Our target is the IIB component of a PTS system from Eubacteriales.

Target sequence: MKKIIVVVANSDYCIESLKKAGDSMDVEIKFEIQSEGKIINELSIRDIKESTAVLFAIDGEVEDLEKIERFIDCEYYEVEEQFIENDAKSVLQEILSDLN

Starting binder: MPILIRRNFGEVFKNRKAEVEAMNREEALKLVEEIKEEFKKEGMGDSVVAKAIVEILRKIAESL

In silico complex, binder last:
Amino acid sequence: MKKIIVVVANSDYCIESLKKAGDSMDVEIKFEIQSEGKIINELSIRDIKESTAVLFAIDGEVEDLEKIERFIDCEYYEVEEQFIENDAKSVLQEILSDLN
Amino acid sequence: MPILIRRNFGEVFKNRKAEVEAMNREEALKLVEEIKEEFKKEGMGDSVVAKAIVEILRKIAESL
Repeated sequence: MKKIIVVVANSDYCIESLKKAGDSMDVEIKFEIQSEGKIINELSIRDIKESTAVLFAIDGEVEDLEKIERFIDCEYYEVEEQFIENDAKSVLQEILSDLN
Repeated sequence: MPILIRRNFGEVFKNRKAEVEAMNREEALKLVEEIKEEFKKEGMGDSVVAKAIVEILRKIAESL
């Protein structure tokens, strides 16, 4: 069974890095981008509920306070963007290991 | 420190929201600042979700 990690990120670079790492690990990445006052590719509650894990890679503030409520009832991980940029595969491996 | 921090705020948010909504404006704003300080003491001052929770509660308090 392919695992799905849902990601909320500030930048396309973090998402691209995670997708490349996920391909090597049989992990699917679903994502939204919060940047420049907008939420791009907004995740649904269904996307979040069906995921294996939720990852926040946001530096600073979320773009829409009311929409953070989609995530308040879930267990999620927070990581600094620099760790994804340095080694996205290591971030994904740590999440999968912690879930076991 | 591990690269990842695992969090869940659901029950805390529900309880604190109910408390804020039951107060007058002055009392609610004071509670919001106390909640912010509690998160800071617990090492959650930099959490993006914790900060969003505080701001949501502040907006509710300001509307009272």

Every structure and outcome here is a computed prediction, with nothing measured in a lab.

We look first at F13M+V49R, and the predicted call is reduced binding. In the starting binder, F13 rests against target E69 and I72, and V49 sits among target F56, I68 and Y76. The mutant cannot be placed reliably on the target. A charge in that hydrophobic patch is a plausible cause, though F13M may contribute. The starting design remains our best so far, the incumbent.

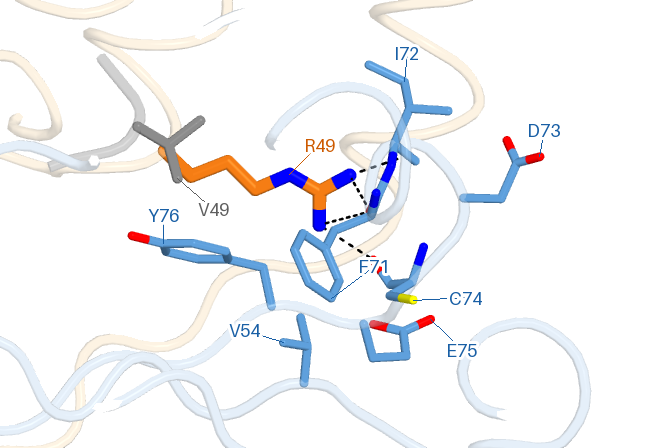
V49R near target F71, I72 and Y76, with the old side chain gray, the new one orange and target residues blue. Each close-up shows one of several predicted models, with close polar atoms joined by dashes; the discussion ignores those that don't recur across predictions.

On the matter of L4F+A52L, predicted binding suffers. The binder's loop residue L4 lies against target Y77, E94 and I95, while A52, in its third helix, touches target I68. Both replacements are bulkier, so crowding is possible, but we have no trustworthy bound structure to check.

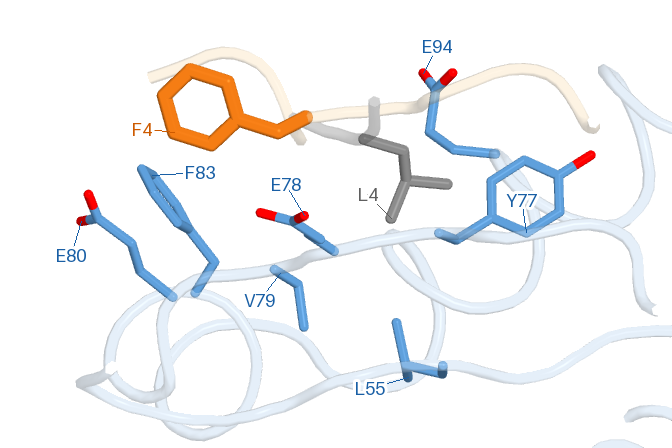
L4F with target Y77, F83 and E94 among its surroundings.

Put simply, S47H+V48R is expected to make this binder stick less tightly. Binder S47 and the backbone of V48 hydrogen-bond to target E78, and the valine meets target F56 and I58. No dependable complex emerges for the mutant. Arginine may suit those nonpolar neighbours poorly, but neither mutation is tested alone.

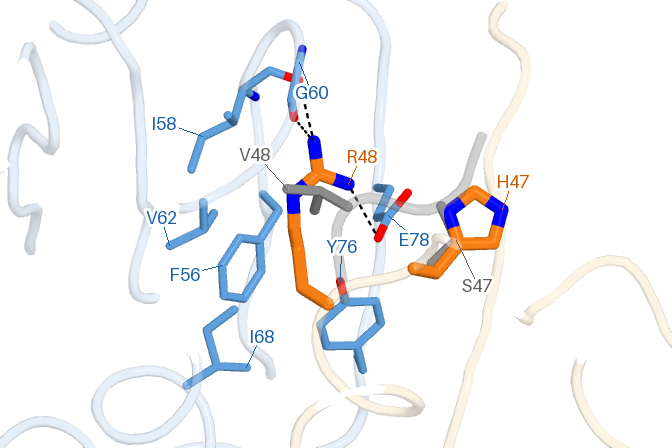
S47H+V48R near target F56, I58 and E78.

Next we look at N8Q+V49K, and the prediction is weaker binding. Binder N8 normally sits in a loop against target E75, and the mutant's placement is too uncertain to supply new contacts. As with arginine, I suspect that a charge at binder position 49 is costly among hydrophobic target residues, although N8Q clouds that reading.

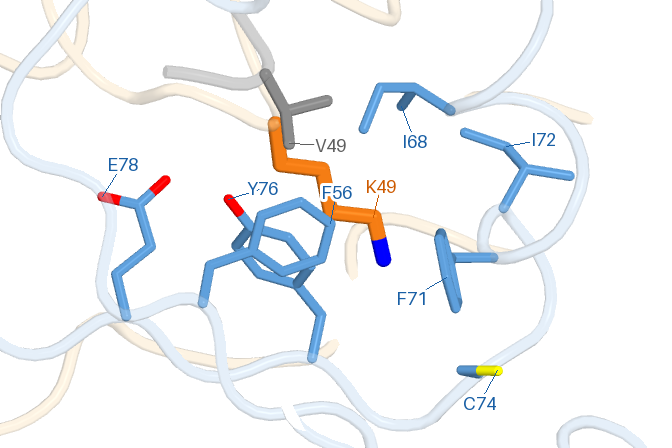
V49K beside target F56, I68 and Y76.

As for P2E+N8G, modelled binding is essentially unaffected. Binder position 2 goes from grazing target E94 to grazing E78, V79 and F83, while glycine at binder position 8 gives up the contact with target E75. Neither loop side chain seems to contribute much, and we keep the incumbent.

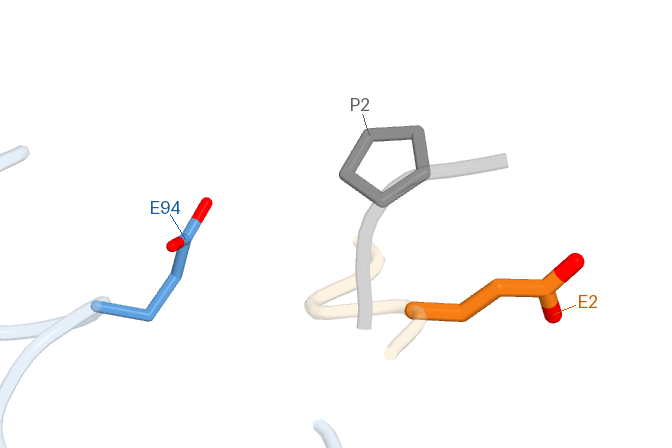
P2E shown with target E94.

In short, M1S+R7G is predicted to make the binder hold more tightly. Binder S1 brushes target E94, where methionine had no lasting contact. In the binder's strand, G7 loses arginine's packing against target Y76 but keeps the backbone hydrogen bond to it. Nearby, binder I5 and R6 gain packing against target E78 and D98, respectively. Perhaps the strand settles better without the long side chain, but the credit belongs to the pair. This candidate becomes the incumbent.

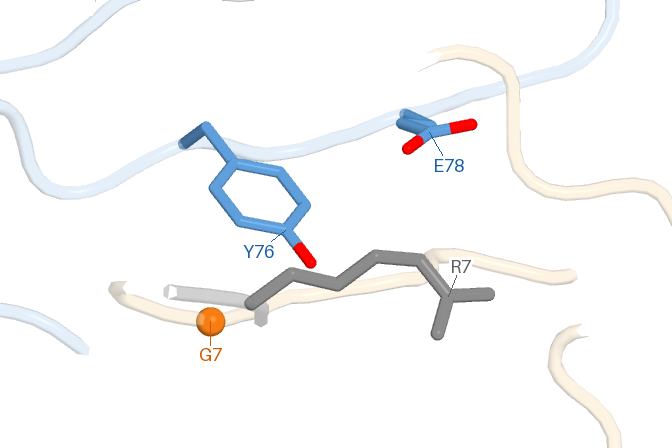
R7G alongside target Y76 and E78.

We turn to V49M, where the predicted call is greatly enhanced binding. From the binder's third helix, valine touches target F56 and Y76, with a backbone hydrogen bond to E78. Methionine instead reaches target I68, F71 and Y76, and its backbone bonds to Y76. Binder V48 also regains target F56. A long, flexible, uncharged side chain probably fills this patch better, whereas arginine and lysine bring charge along with their length. We carry V49M forward.

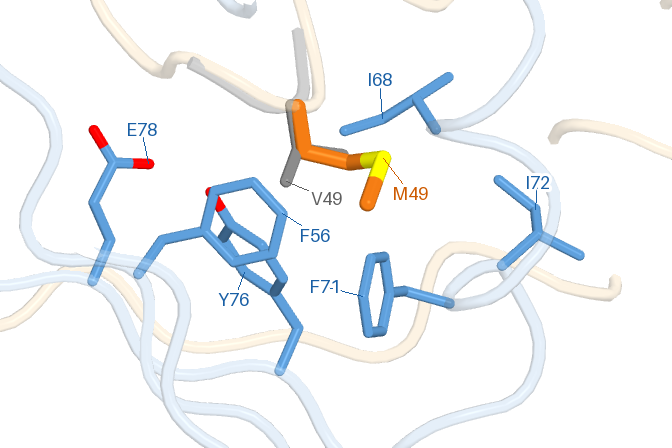
V49M among target F56, I68, F71 and Y76.

On the matter of F13I, computed binding suffers badly. In the binder's first helix, phenylalanine spans target E69 and I72, but isoleucine keeps only I72. Binder M49 also loses target F71, and binder I53 loses target I72. A new salt bridge from binder K17 to target E69 apparently cannot compensate. The ring may help seat the neighbouring hydrophobic residues.

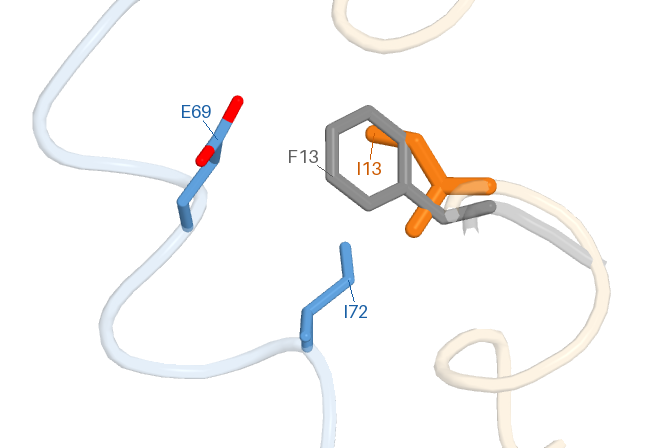
F13I next to target E69 and I72.

Put simply, G10A+F13R gives a far looser predicted grip. Binder A10 keeps the backbone bond to target I72 and adds contact with D73. Binder R13 still touches target E69 and I72, even forming a salt bridge with E69, but binder K14 loses its bridge to target D73. Reaching the same neighbours may be no substitute for an aromatic ring, though alanine's added methyl could also be responsible.

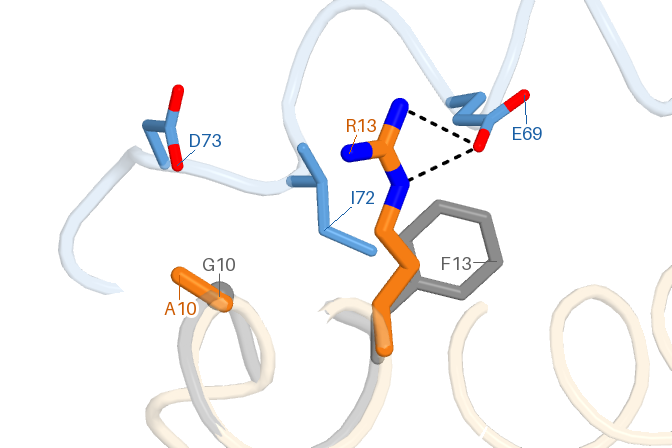
G10A+F13R with target E69, I72 and D73.

Now we look at D46S, which is predicted to do little or nothing to binding. Either residue in this binder loop only skims target E78, which probably explains why removing the charge matters so little. The incumbent stays.

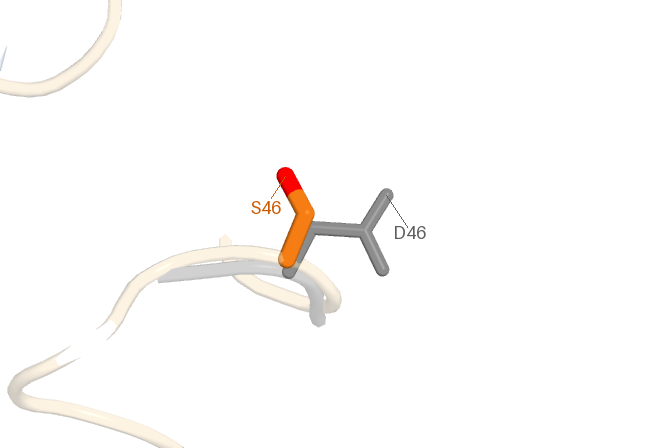
D46S, with no target residue close enough to be drawn.

With I3D, expected binding is about the same. Binder I3 makes only glancing contact with target E78 and V79. Aspartate lies against target F83, and binder L4 picks up packing with target Y77 and I95. These contacts bring no clear benefit, so the mutation is left behind.

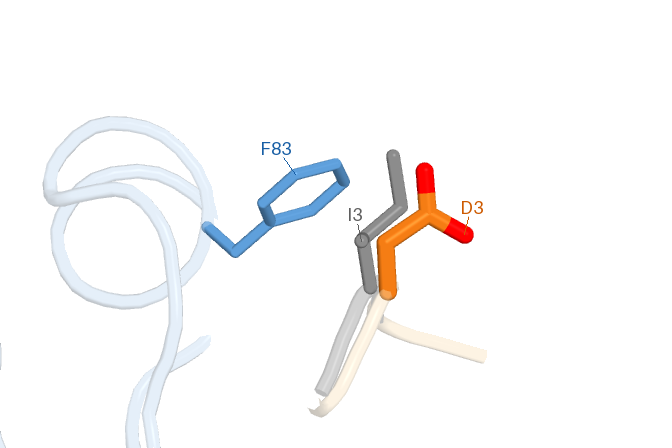
I3D beside target F83.

In plain terms, F9M+F13M makes the modelled binder stick far less tightly. Binder position 9 still touches target Y76, but position 13 keeps only target I72 and loses E69. As with F13I, binder M49 and I53 lose target F71 and I72, respectively. That resemblance points toward position 13, without clearing F9M.

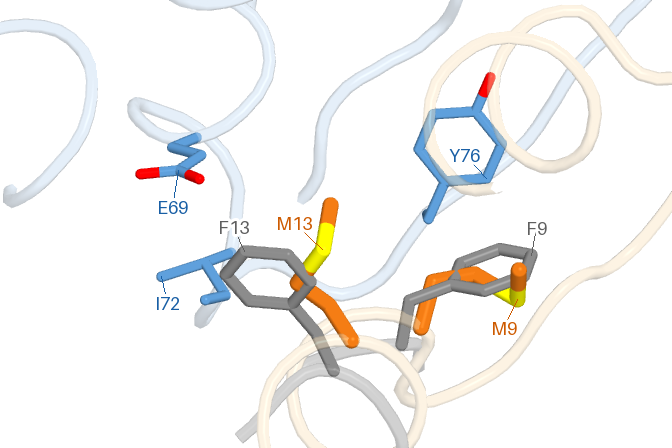
F9M+F13M near target E69, I72 and Y76.

We look next at I3N+K14R, and the predicted call is enhanced binding. Binder N3 trades isoleucine's faint contacts for packing against target F83, while binder R14 preserves lysine's salt bridge to target D73. The backbone of binder S1 gains a hydrogen bond to target E94, and binder L4 gains target Y77 and I95, though binder P2 loses its packing. Aspartate at position 3 makes similar F83 contact without benefit, so that alone is an unlikely explanation. Both mutations enter the incumbent together.

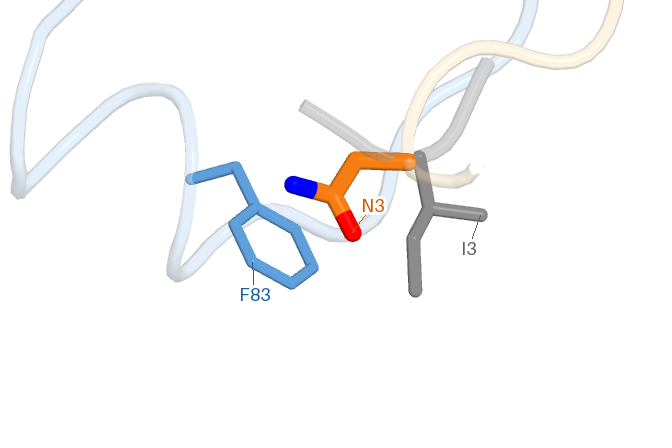
I3N shown with target F83.

When it comes to G7I+A52M, predicted binding falls sharply. Binder I7 keeps the backbone bond to target Y76 and adds packing there, and binder M52 extends beyond target I68 to V62 and L65. Although binder R6 gains polar contacts, binder S1 and N8 lose hydrogen bonds to target E94 and E75, and binder I5 loses packing with target E78. Bulk at one or both positions may shift the strand out of its preferred fit.

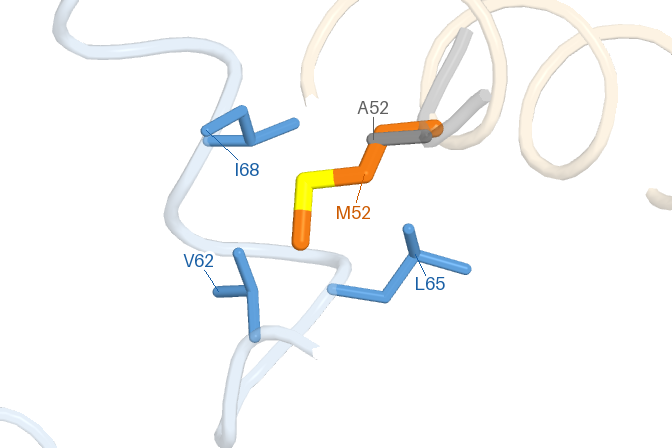
A52M among target V62, L65 and I68.

Put simply, F13G is expected to loosen the binder's hold. Glycine has no persistent target contact, so the packing against target E69 and I72 disappears, which again suggests that the ring matters. The drop is milder than with isoleucine. The contacts do not settle why, and the incumbent has changed in between.

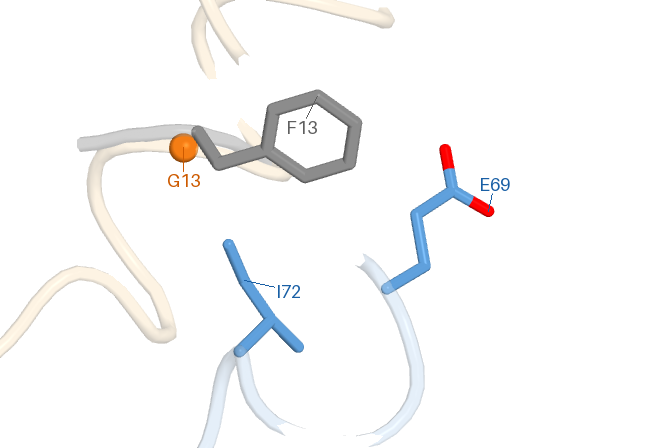
F13G alongside target E69 and I72.

We look at I5W, and the computed result is reduced binding. Like isoleucine, tryptophan in the binder's strand both lies against target E78 and bonds to its backbone. Target E75 loses a hydrogen bond from binder N8 and gains a salt bridge with binder R6. That exchange does not clearly explain the decline, and we keep isoleucine.

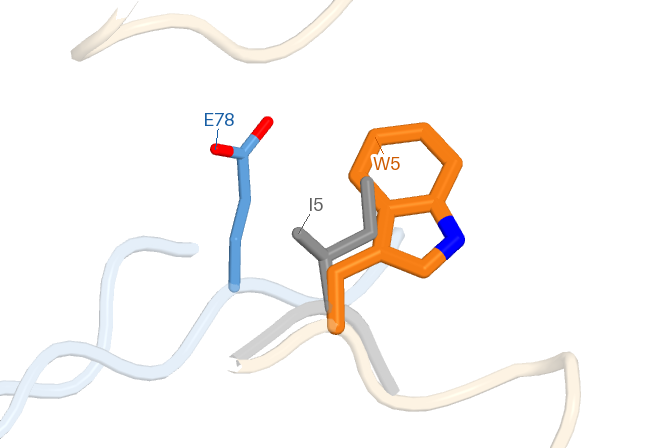
I5W next to target E78.

The best candidate overall carries M1S+I3N+R7G+K14R+V49M. It has a confidently modelled interface and is predicted to bind far better than the starting design.

Its sequence is: SPNLIRGNFGEVFRNRKAEVEAMNREEALKLVEEIKEEFKKEGMGDSVMAKAIVEILRKIAESL

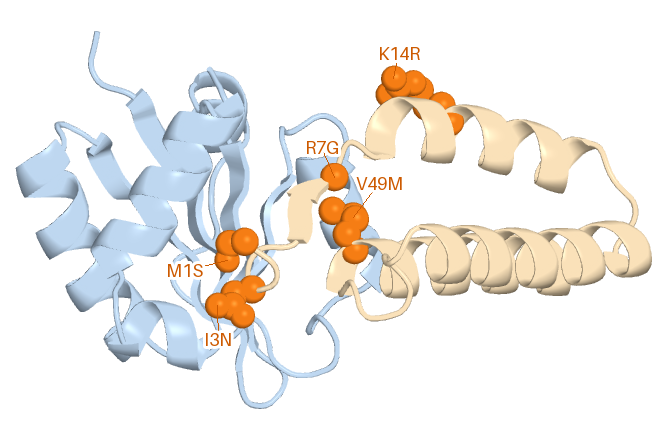
The whole final complex, with the target pale blue, the binder pale orange and the side chains that differ from the start as orange spheres.

So what does this target want? The predictions favor, first, nonpolar side chains over its hydrophobic patch. Methionine at binder position 49, reaching target I68, F71 and Y76, is the clearest single gain. Beside it, binder V48 covers target F56 and I58, and a small A52 meets target I68. They also favor phenylalanine at binder position 13, against target E69 and I72, since every candidate replacing it fares worse.

Second, they favor a binder strand paired through its backbone with target Y76 and E78, with isoleucine at position 5 and glycine at 7. Around it, binder G10 bonds to the backbone of target I72, and the positive binder residues R6 and R14 pair with target D98 and D73. The support for binder S1, N3, G7 and R14 comes only from paired mutations, while binder loop positions 2, 8 and 46 show some tolerance.

They disfavor losing the ring at binder position 13 and placing tryptophan at 5. With the caution that these mutations come only in pairs, they also argue against positive charge at binder positions 48 and 49, and against extra bulk at 4, 7 and 52, even where it adds contacts.